A methionine at the very start of the target chain begins a strand that runs through this binding site, with other greasy side chains nearby and charged ones to the side. The target is a DUF3109 family protein from Bacteroidota, possibly a single domain of it, and the binder is an 80-residue miniprotein. All structures and binding effects described here are computed, and none is measured.

Target sequence: MILYDNTLISLDIFKVKFCCDLPNCSGLCCIEGDSGAPLEPEETDIISSHLEKIKPFMNPEFVHVLDNEGFMMKDPDGDFCTRCIENKDCIFSYIHKGIYRCAIETAYRNKEIDFIKPISCHLYPIRLGKIKNELITVNYHEWSICKPALVKGHFQGKPMFRFLKAALIRRFGENWYEEMENIYKQLKEENQLQ

Starting binder: NEMREFLESFLESLREFSEQASEENREAFEELIDYVEYLLENFNEDMIEEVEDALIAAARILRRMKKNGEKPVMIFDFPQ

Backbone model:
Amino acid sequence: MILYDNTLISLDIFKVKFCCDLPNCSGLCCIEGDSGAPLEPEETDIISSHLEKIKPFMNPEFVHVLDNEGFMMKDPDGDFCTRCIENKDCIFSYIHKGIYRCAIETAYRNKEIDFIKPISCHLYPIRLGKIKNELITVNYHEWSICKPALVKGHFQGKPMFRFLKAALIRRFGENWYEEMENIYKQLKEENQLQ
Amino acid sequence: NEMREFLESFLESLREFSEQASEENREAFEELIDYVEYLLENFNEDMIEEVEDALIAAARILRRMKKNGEKPVMIFDFPQ
């Protein structure tokens, strides 16, 4: 474990090699969760403001649900998340050539909007927690559906925190991420990475 | 028993880090070390809030050290 600033960070983000491999995992993280993607309050407003730009990339059946019921629901803990269709597919998910993709991210990559995806989806497989509203925990969520990512990450030699650089900078800032690089160098020099 | 192993690793790291700290921050670490030693002497698995308080206290000391130009990062082994 690493304690820095207001974060308590698992060594797994440095030790575990990880790189998403959509052709081999088929994007199953969008449909295999117990509930939708967690949403920060700010993200609900941002997504709402972009819905007309996102809809063209959505599954048309899910657009009908969006129009009638909205894209948000509450998880069992009472926190906002994206709606899941029939307790499975995220409302923003769609299939393209056998791969589940996110309509929000597709709109972003087509330069229609300036919001890539919920931070929870951007950080995954990193999951954030809280200790008494004072510390943020930064942990690796091990999930069998991401086994292809472990294989690809191992082959490329890419530690998880580097694969997720953009998401980590988005959440914690560049100075925080620079310290993660310094910690990684220290761990390598001390032969504490496997 | 993983919480006990965590506290033992945390205590070892607190002791090592305290030796490197300025006098002001060392006093704060020594108070925290005494508390963690107490938790280990009276250990039970229901002490999650006490362990969390100890982590928060360590983080506050490290943030103060960062402002003073001291090393602001604590690394400790923790069995998963």
């Amino acid at each position: 474990m690493i304690l820095y600033d207001n974060t308590l960070i698992s060594l797994d983000i440095f030790k575990v090699k990880f790189c998403c491999d959509l052709p081999n995992c088929s994007g199953l993280c969008c449909i295999e969760g117990d509930s939708g993607a967690p949403l920060e309050p700010e993200e609900t407003d941002i997504i709402s403001s972009h819905l007309e730009k996102i809809k063209p990339f959505m599954n048309p059946e899910f657009v009908h649900v969006l129009d009638n019921e909205g894209f948000m629901m509450k998880d069992p803990d009472g926190d906002f998340c994206t709606r899941c269709i029939e307790n499975k597919d995220c409302i923003f998910s769609y299939i393209h050539k056998g791969i589940y993709r996110c309509a929000i991210e597709t709109a972003y990559r087509n330069k229609e909007i300036d919001f890539i995806k919920p931070i929870s989806c951007h950080l995954y497989p990193i999951r954030l927690g809280k200790i008494k509203n004072e510390l943020i925990t930064v942990n690796y969520h091990e999930w069998s559906i991401c086994k292809p990512a472990l294989v690809k990450g191992h082959f490329q030699g890419k530690p998880m925190f580097r694969f997720l650089k953009a998401a980590l900078i988005r959440r914690f800032g560049e100075n925080w991420y620079e310290e993660m690089e310094n910690i990684y160098k220290q761990l390598k020099e001390e032969n504490q990475l496997q | 028993n993983e919480m006990r192993e965590f506290l033992e690793s945390f205590l070892e790291s607190l002791r090592e880090f305290s030796e490197q700290a300025s006098e002001e921050n060392r006093e704060a670490f020594e108070e925290l070390i005494d508390y963690v030693e107490y938790l280990l002497e009276n250990f039970n698995e229901d002490m999650i809030e006490e362990v969390e308080d100890a982590l928060i206290a360590a983080a506050r000391i490290l943030r103060r050290m960062k402002k003073n130009g001291e090393k602001p990062v604590m690394i400790f082994d923790f069995p998963q």

The binder begins with two main contact regions. Its strand pairs with the target's through backbone hydrogen bonds, binder M74 to target L3 and binder F76 to target M1. Its third helix lies across target L3, Y4, D5, I131, K132, E134 and L135. Each step edits the reference, meaning the best design so far, and is judged against it.

The first step is D77I, in the loop after the binder's strand, where the aspartate only grazes target L11. The edit is predicted to leave affinity as it is. The isoleucine settles against target L11 and Q192, a reasonable place for a nonpolar side chain, but contact at this edge seems to be worth little. The starting design remains the reference.

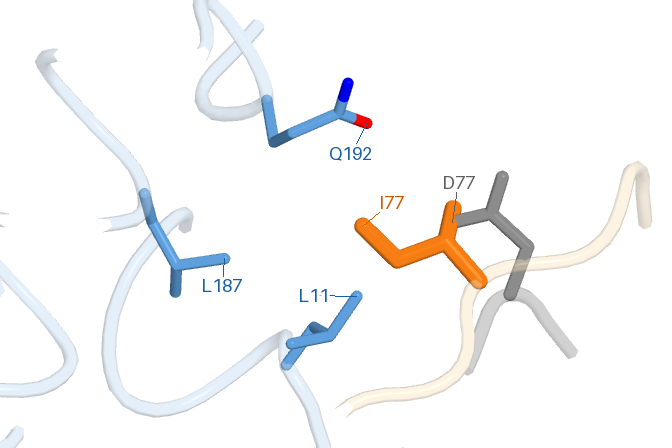
D77I beside target L11, L187 and Q192, with the old side chain in gray, the new one in orange and target residues in blue. Here and below, any dashes link polar atoms that lie close in one sampled model; the text follows the consensus of the predictions, so the two can differ.

Next comes R60M, in the third helix, where the arginine forms a salt bridge with target E134. The variant looks, by prediction, like neither a better nor a worse binder than the reference. Methionine cannot pair with the charge and only brushes E134. Water competes strongly for charged groups at a protein's surface, which may be why the bridge is so cheap to lose. The edit is not kept.

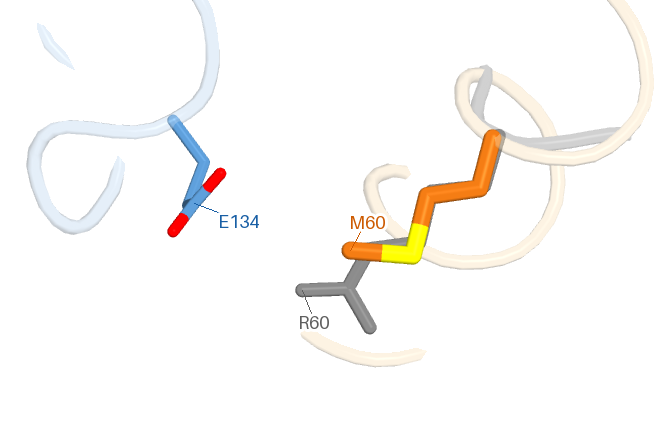
R60M beside target E134.

F76W changes the binder's strand, at a phenylalanine that hydrogen-bonds through its backbone to target M1 and rests its ring on target M1 and L8. Computed against the reference, the outcome is positive for binding. Tryptophan preserves those contacts and also reaches target L3. Its larger double ring probably covers more of this hydrophobic patch, shielding it from water. The F76W design becomes the reference.

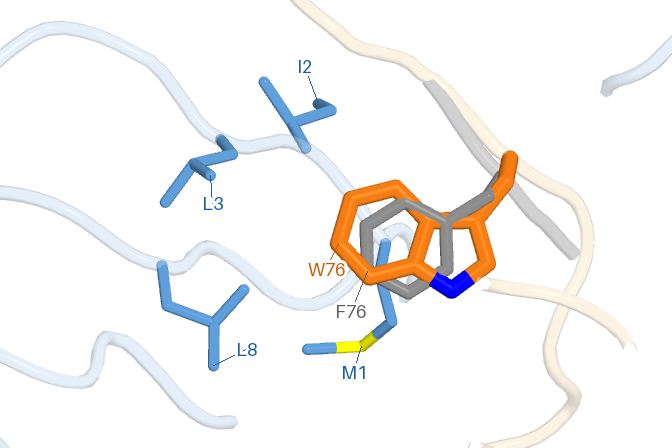
F76W among target M1, I2, L3 and L8.

S13G+P72S combines an edit in the binder's first helix, where S13 has no lasting contact with the target, and one in the loop before its strand, where P72 leans on target Y4. The sequence containing both is predicted to bind more tightly. G13 stays out of the interface, and S72 only skims target L3 and Y4. The gains appear elsewhere: binder K66 forms a salt bridge with target D5, and binder W76 now touches target I2. Removing the rigid proline may let the neighboring segments settle, though neither edit is tested alone. Both join F76W in the reference.

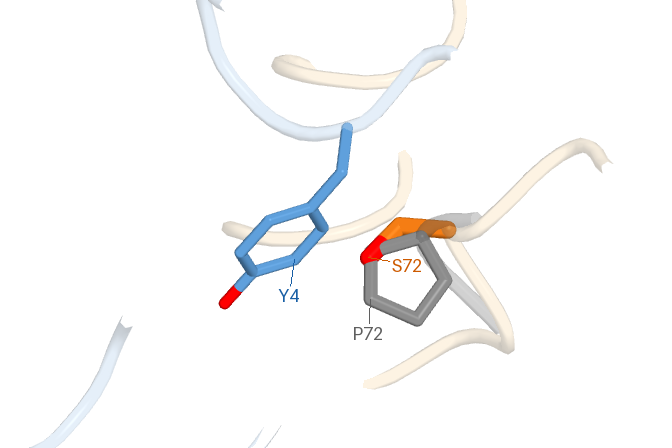
P72S beside target Y4.

E49K+K66P alters both ends of the contact along the third helix. Binder E49 lies against target K132 and makes a backbone hydrogen bond with it, while binder K66 rests on target Y4 and pairs with target D5. For this pair, binding is expected to fall. K49 keeps the hydrogen bond but loses the packing, and P66 has no persistent contact with the target. Plausible causes include the lost Y4 and D5 contacts, proline's strain on a helix, and a new positive charge next to K132. The step cannot separate them, and both edits are dropped.

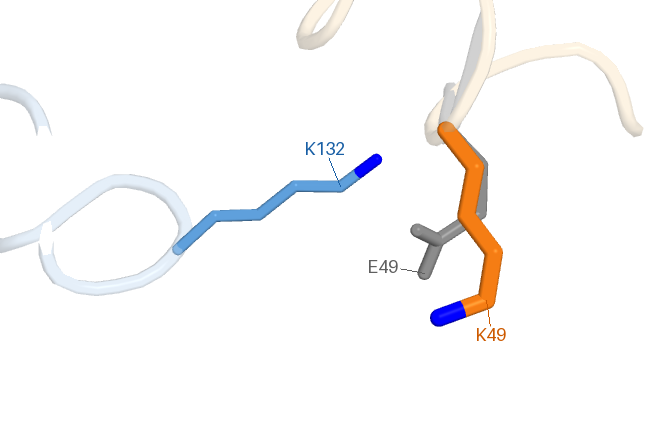
E49K beside target K132.

K66V+W76Y replaces the same lysine, with its hold on target Y4 and D5, and the tryptophan that covers target M1, I2, L3 and L8. Introducing the pair greatly decreases predicted affinity. V66 loses both partners. Y76 keeps the backbone bond and touches M1 and L8, but no longer reaches I2 or L3. Valine is short and uncharged, while tyrosine offers a smaller ring and brings a polar hydroxyl to a greasy surface. Weakening two places at once may explain the size of the loss, although each edit's share is unknown. The reference stands.

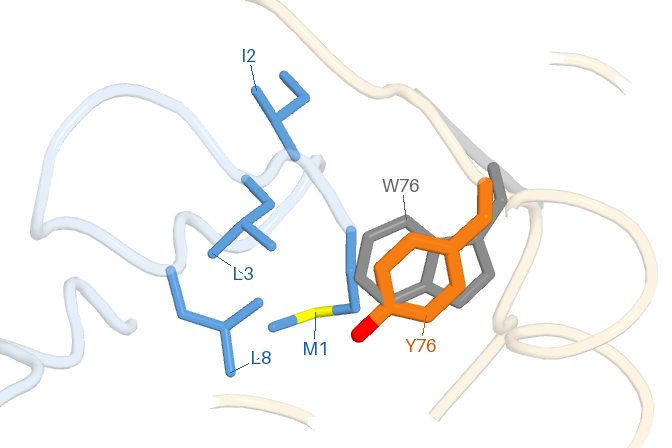
W76Y among target M1, I2, L3 and L8.

A59S concerns a small residue in the third helix, tucked against target L3 and L135. This edit is predicted to leave affinity where it is. Serine keeps both contacts and adds a hydrogen bond to the backbone of target D5. A hydroxyl must give up water to enter an interface, so the new bond may only repay that cost. Alanine stays.

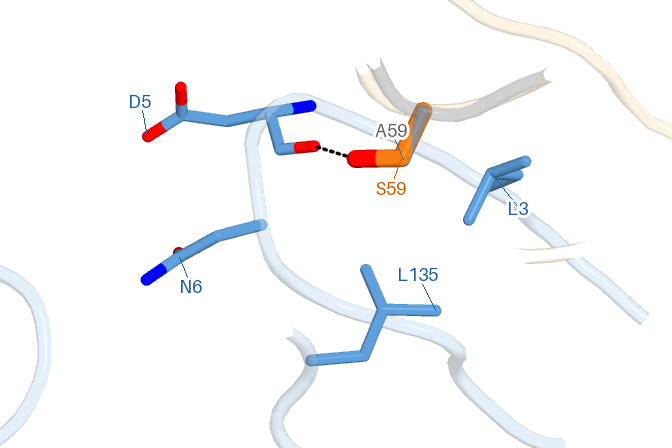
A59S among target L3, D5, N6 and L135.

One turn along the helix, R63M replaces an arginine that lies against target D5 without forming a salt bridge to it. In the prediction, the variant looks about as good a binder as the reference. Methionine lies against D5 too, suggesting that a long, flexible side chain serves here with or without a charge. The edit is set aside.

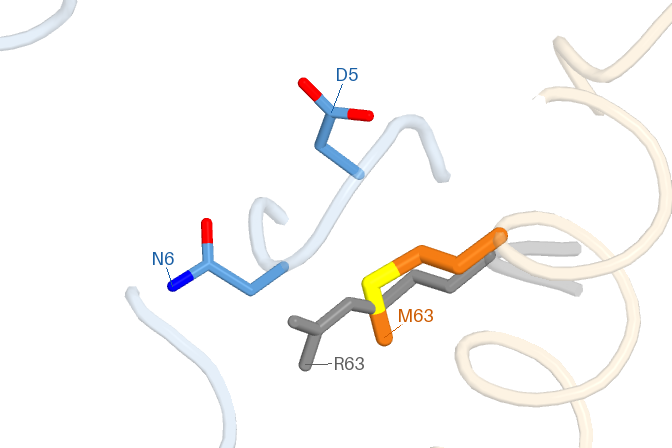
R63M beside target D5 and N6.

F78I sits in the binder's tail, where the phenylalanine touches target M1. Against the reference, the computed outcome is flat for binding. The isoleucine lies on target L11 and Q192 instead, so the tail seems to trade one modest contact for another. F78 is retained.

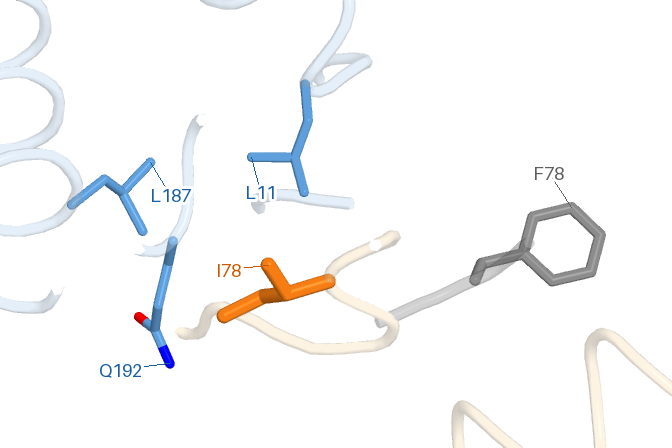
F78I with target L11, L187 and Q192, the old binder laid onto the new pose.

D77N revisits the neighboring aspartate, which in the current reference has no consistent contact with the target. The sequence containing it is predicted to bind with unchanged tightness. Asparagine removes the charge and just brushes target L11. Together with D77I, this suggests that the position cares little whether it is acidic, polar or greasy. The reference is unchanged.

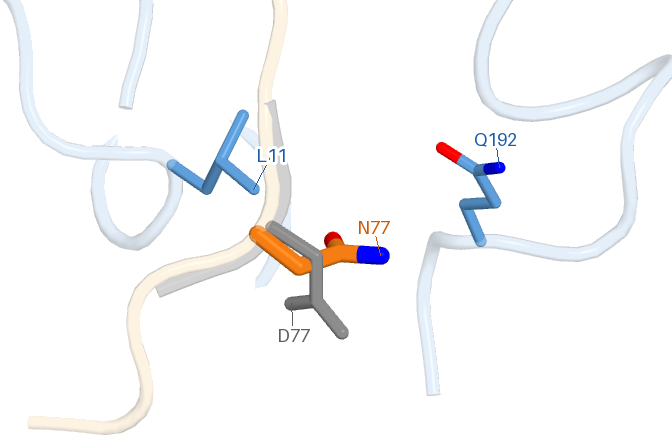
D77N near target L11 and Q192.

E2R reverses a charge at the start of the binder's first helix, where the glutamate is clear of the target. Here binding is expected to hold. The arginine finds no partner either, which probably explains the indifference, and it is not carried forward.

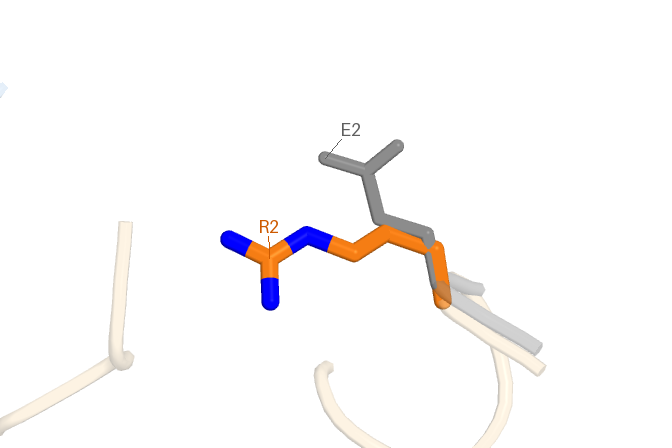
E2R, with no target residue close enough to be drawn.

I56P+I75K replaces two of the binder's isoleucines. I56, in the third helix, nestles among target I131, K132, E134 and L135, and I75, in the strand, touches target I2. Introducing these edits decreases predicted affinity. P56 keeps the same neighbors, and K75 holds I2 while adding contact with target L187 and a hydrogen bond to target Q192. Elsewhere, however, binder E49 loses its backbone bond to K132 and binder W76 slips off I2. Proline may distort the helix, or lysine may sit poorly among nonpolar residues, and either could shift the fit. New contacts alone do not make a better design, and both edits are discarded.

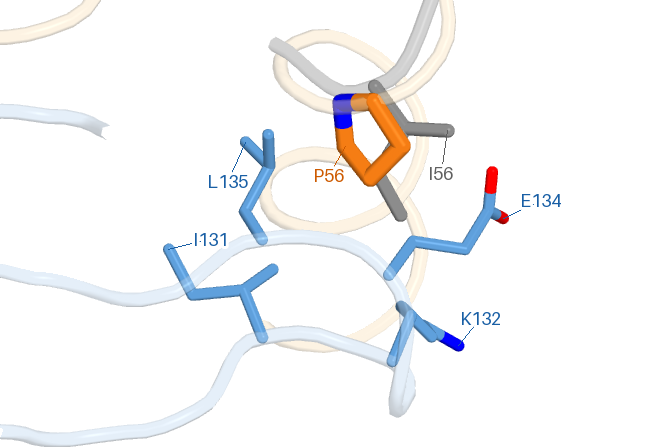
I56P among target I131, K132, E134 and L135.

E19A+R63M pairs an edit at a first-helix glutamate that does not engage the target with a repeat change to the arginine lying on target D5. The combination is predicted to leave affinity as it is. A19 remains outside the interface and M63 again rests on D5, in agreement with R63M alone. Neither is adopted.

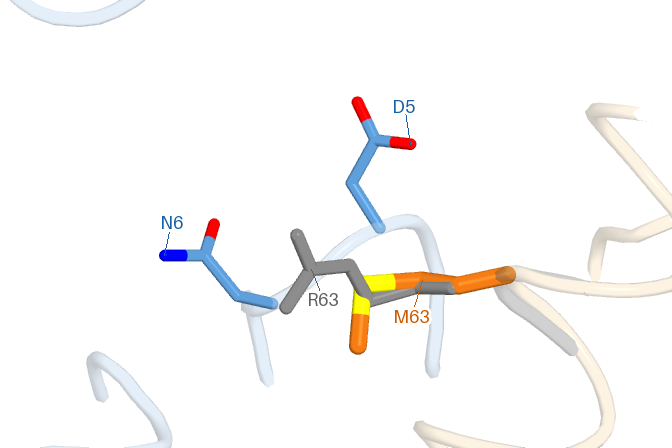
R63M, here made together with E19A, beside target D5 and N6.

N44S+E49S changes a binder loop residue with no regular target contact and the glutamate that lies against target K132 and makes a backbone bond with it. The variant looks, as modelled, neither better nor worse than the reference. S44 gains no partner, while S49 keeps the backbone bond and exchanges the packing for another hydrogen bond to K132. A negative charge therefore seems unnecessary at position 49, though this says little about a positive one. The reference stays.

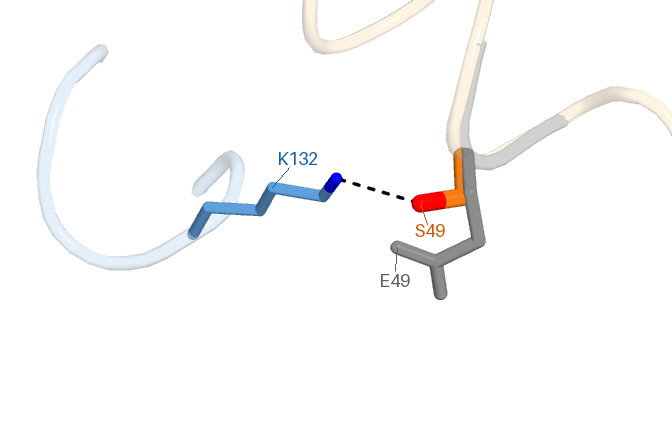
E49S beside target K132.

E45D+A59S shortens a binder loop glutamate that is not part of the interface and again replaces the alanine against target L3 and L135. The computed comparison with the reference comes out flat for binding. D45 stays off the target, S59 keeps its neighbors and again bonds to the backbone of target D5, and binder R63 gains a salt bridge with target E134. As with R60M, a bridge to E134 appears to count for little. The pair is not kept.

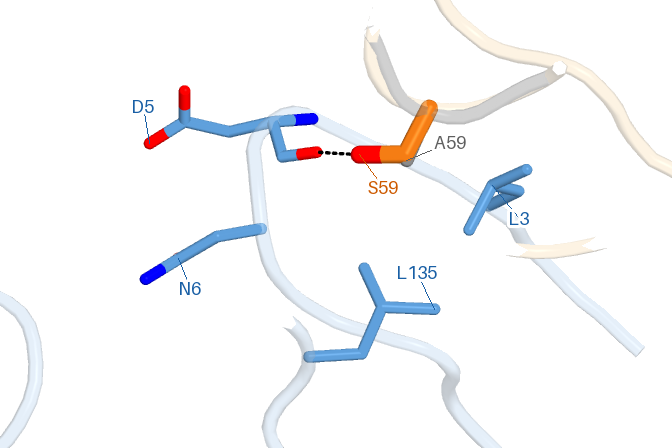
A59S, here made together with E45D, among target L3, D5, N6 and L135.

S18A is in the binder's first helix, at a serine that makes no stable contact with the target. The sequence containing it is expected to bind as tightly as before. Alanine generally suits a helix, but it too is away from the target, and any benefit to the fold does not show. Serine remains.

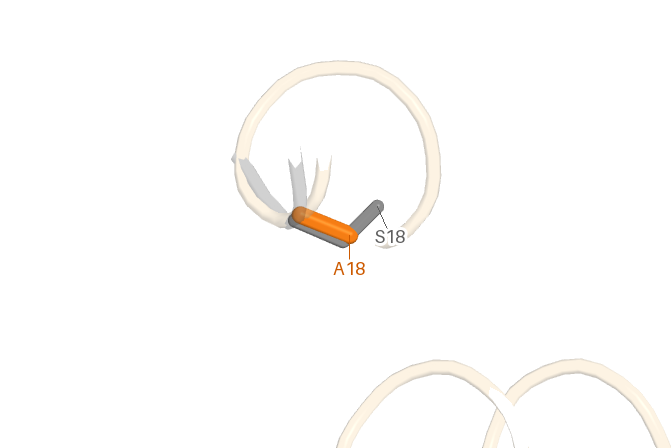
S18A, with no target residue close enough to be drawn.

W76V changes only the tryptophan that spans target M1, I2, L3 and L8 and bonds to the backbone of M1. For this edit, binding is expected to fall. Valine keeps the backbone bond but loses all of that side-chain packing, and binder L55 also loses touch with target L8. Since valine is hydrophobic and well suited to strands, the likely problem is that it is too small to cover the patch. Tryptophan stays.

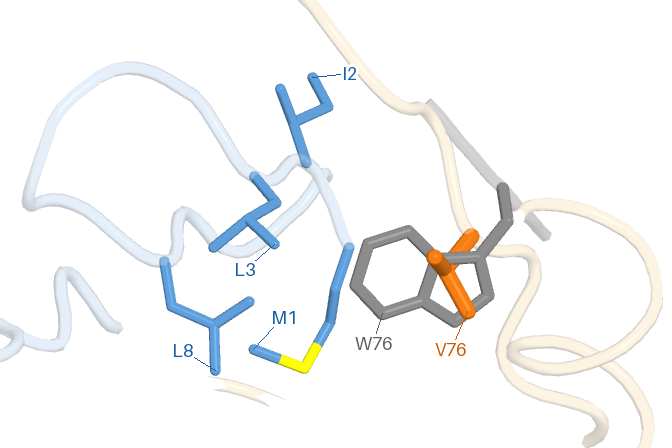
W76V among target M1, I2, L3 and L8.

The best design overall is the starting binder with S13G+P72S+F76W. It is predicted to bind better than the start, and its interface is modelled with confidence.

Final binder: NEMREFLESFLEGLREFSEQASEENREAFEELIDYVEYLLENFNEDMIEEVEDALIAAARILRRMKKNGEKSVMIWDFPQ

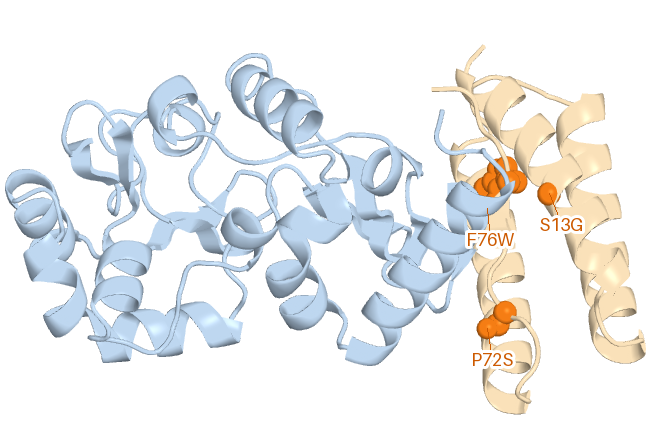
The final complex, with the target in pale blue, the binder in pale orange and the side chains that differ from the start as orange spheres.

The predictions favor a binder that pairs its strand with the target's through positions 74 and 76 and lays a large aromatic side chain over target M1, I2, L3 and L8. Position 76 gives the clearest evidence, with tryptophan preferred to both phenylalanine and valine. On evidence from paired edits, they also favor lysine at 66 to meet target Y4 and D5, isoleucines at 56 and 75 against their largely nonpolar neighbors, and serine at 72 together with glycine at 13.

Binder position 59 accepts either of the small residues alanine and serine, while 60, 63, 77 and 78 tolerate the replacements tried. Extra polar bonds and contacts at the rim bring no predicted gain by themselves. The changes to avoid are a smaller side chain at 76 and, less certainly, loss of the lysine at 66, proline in the third helix, or lysine at 49 or 75.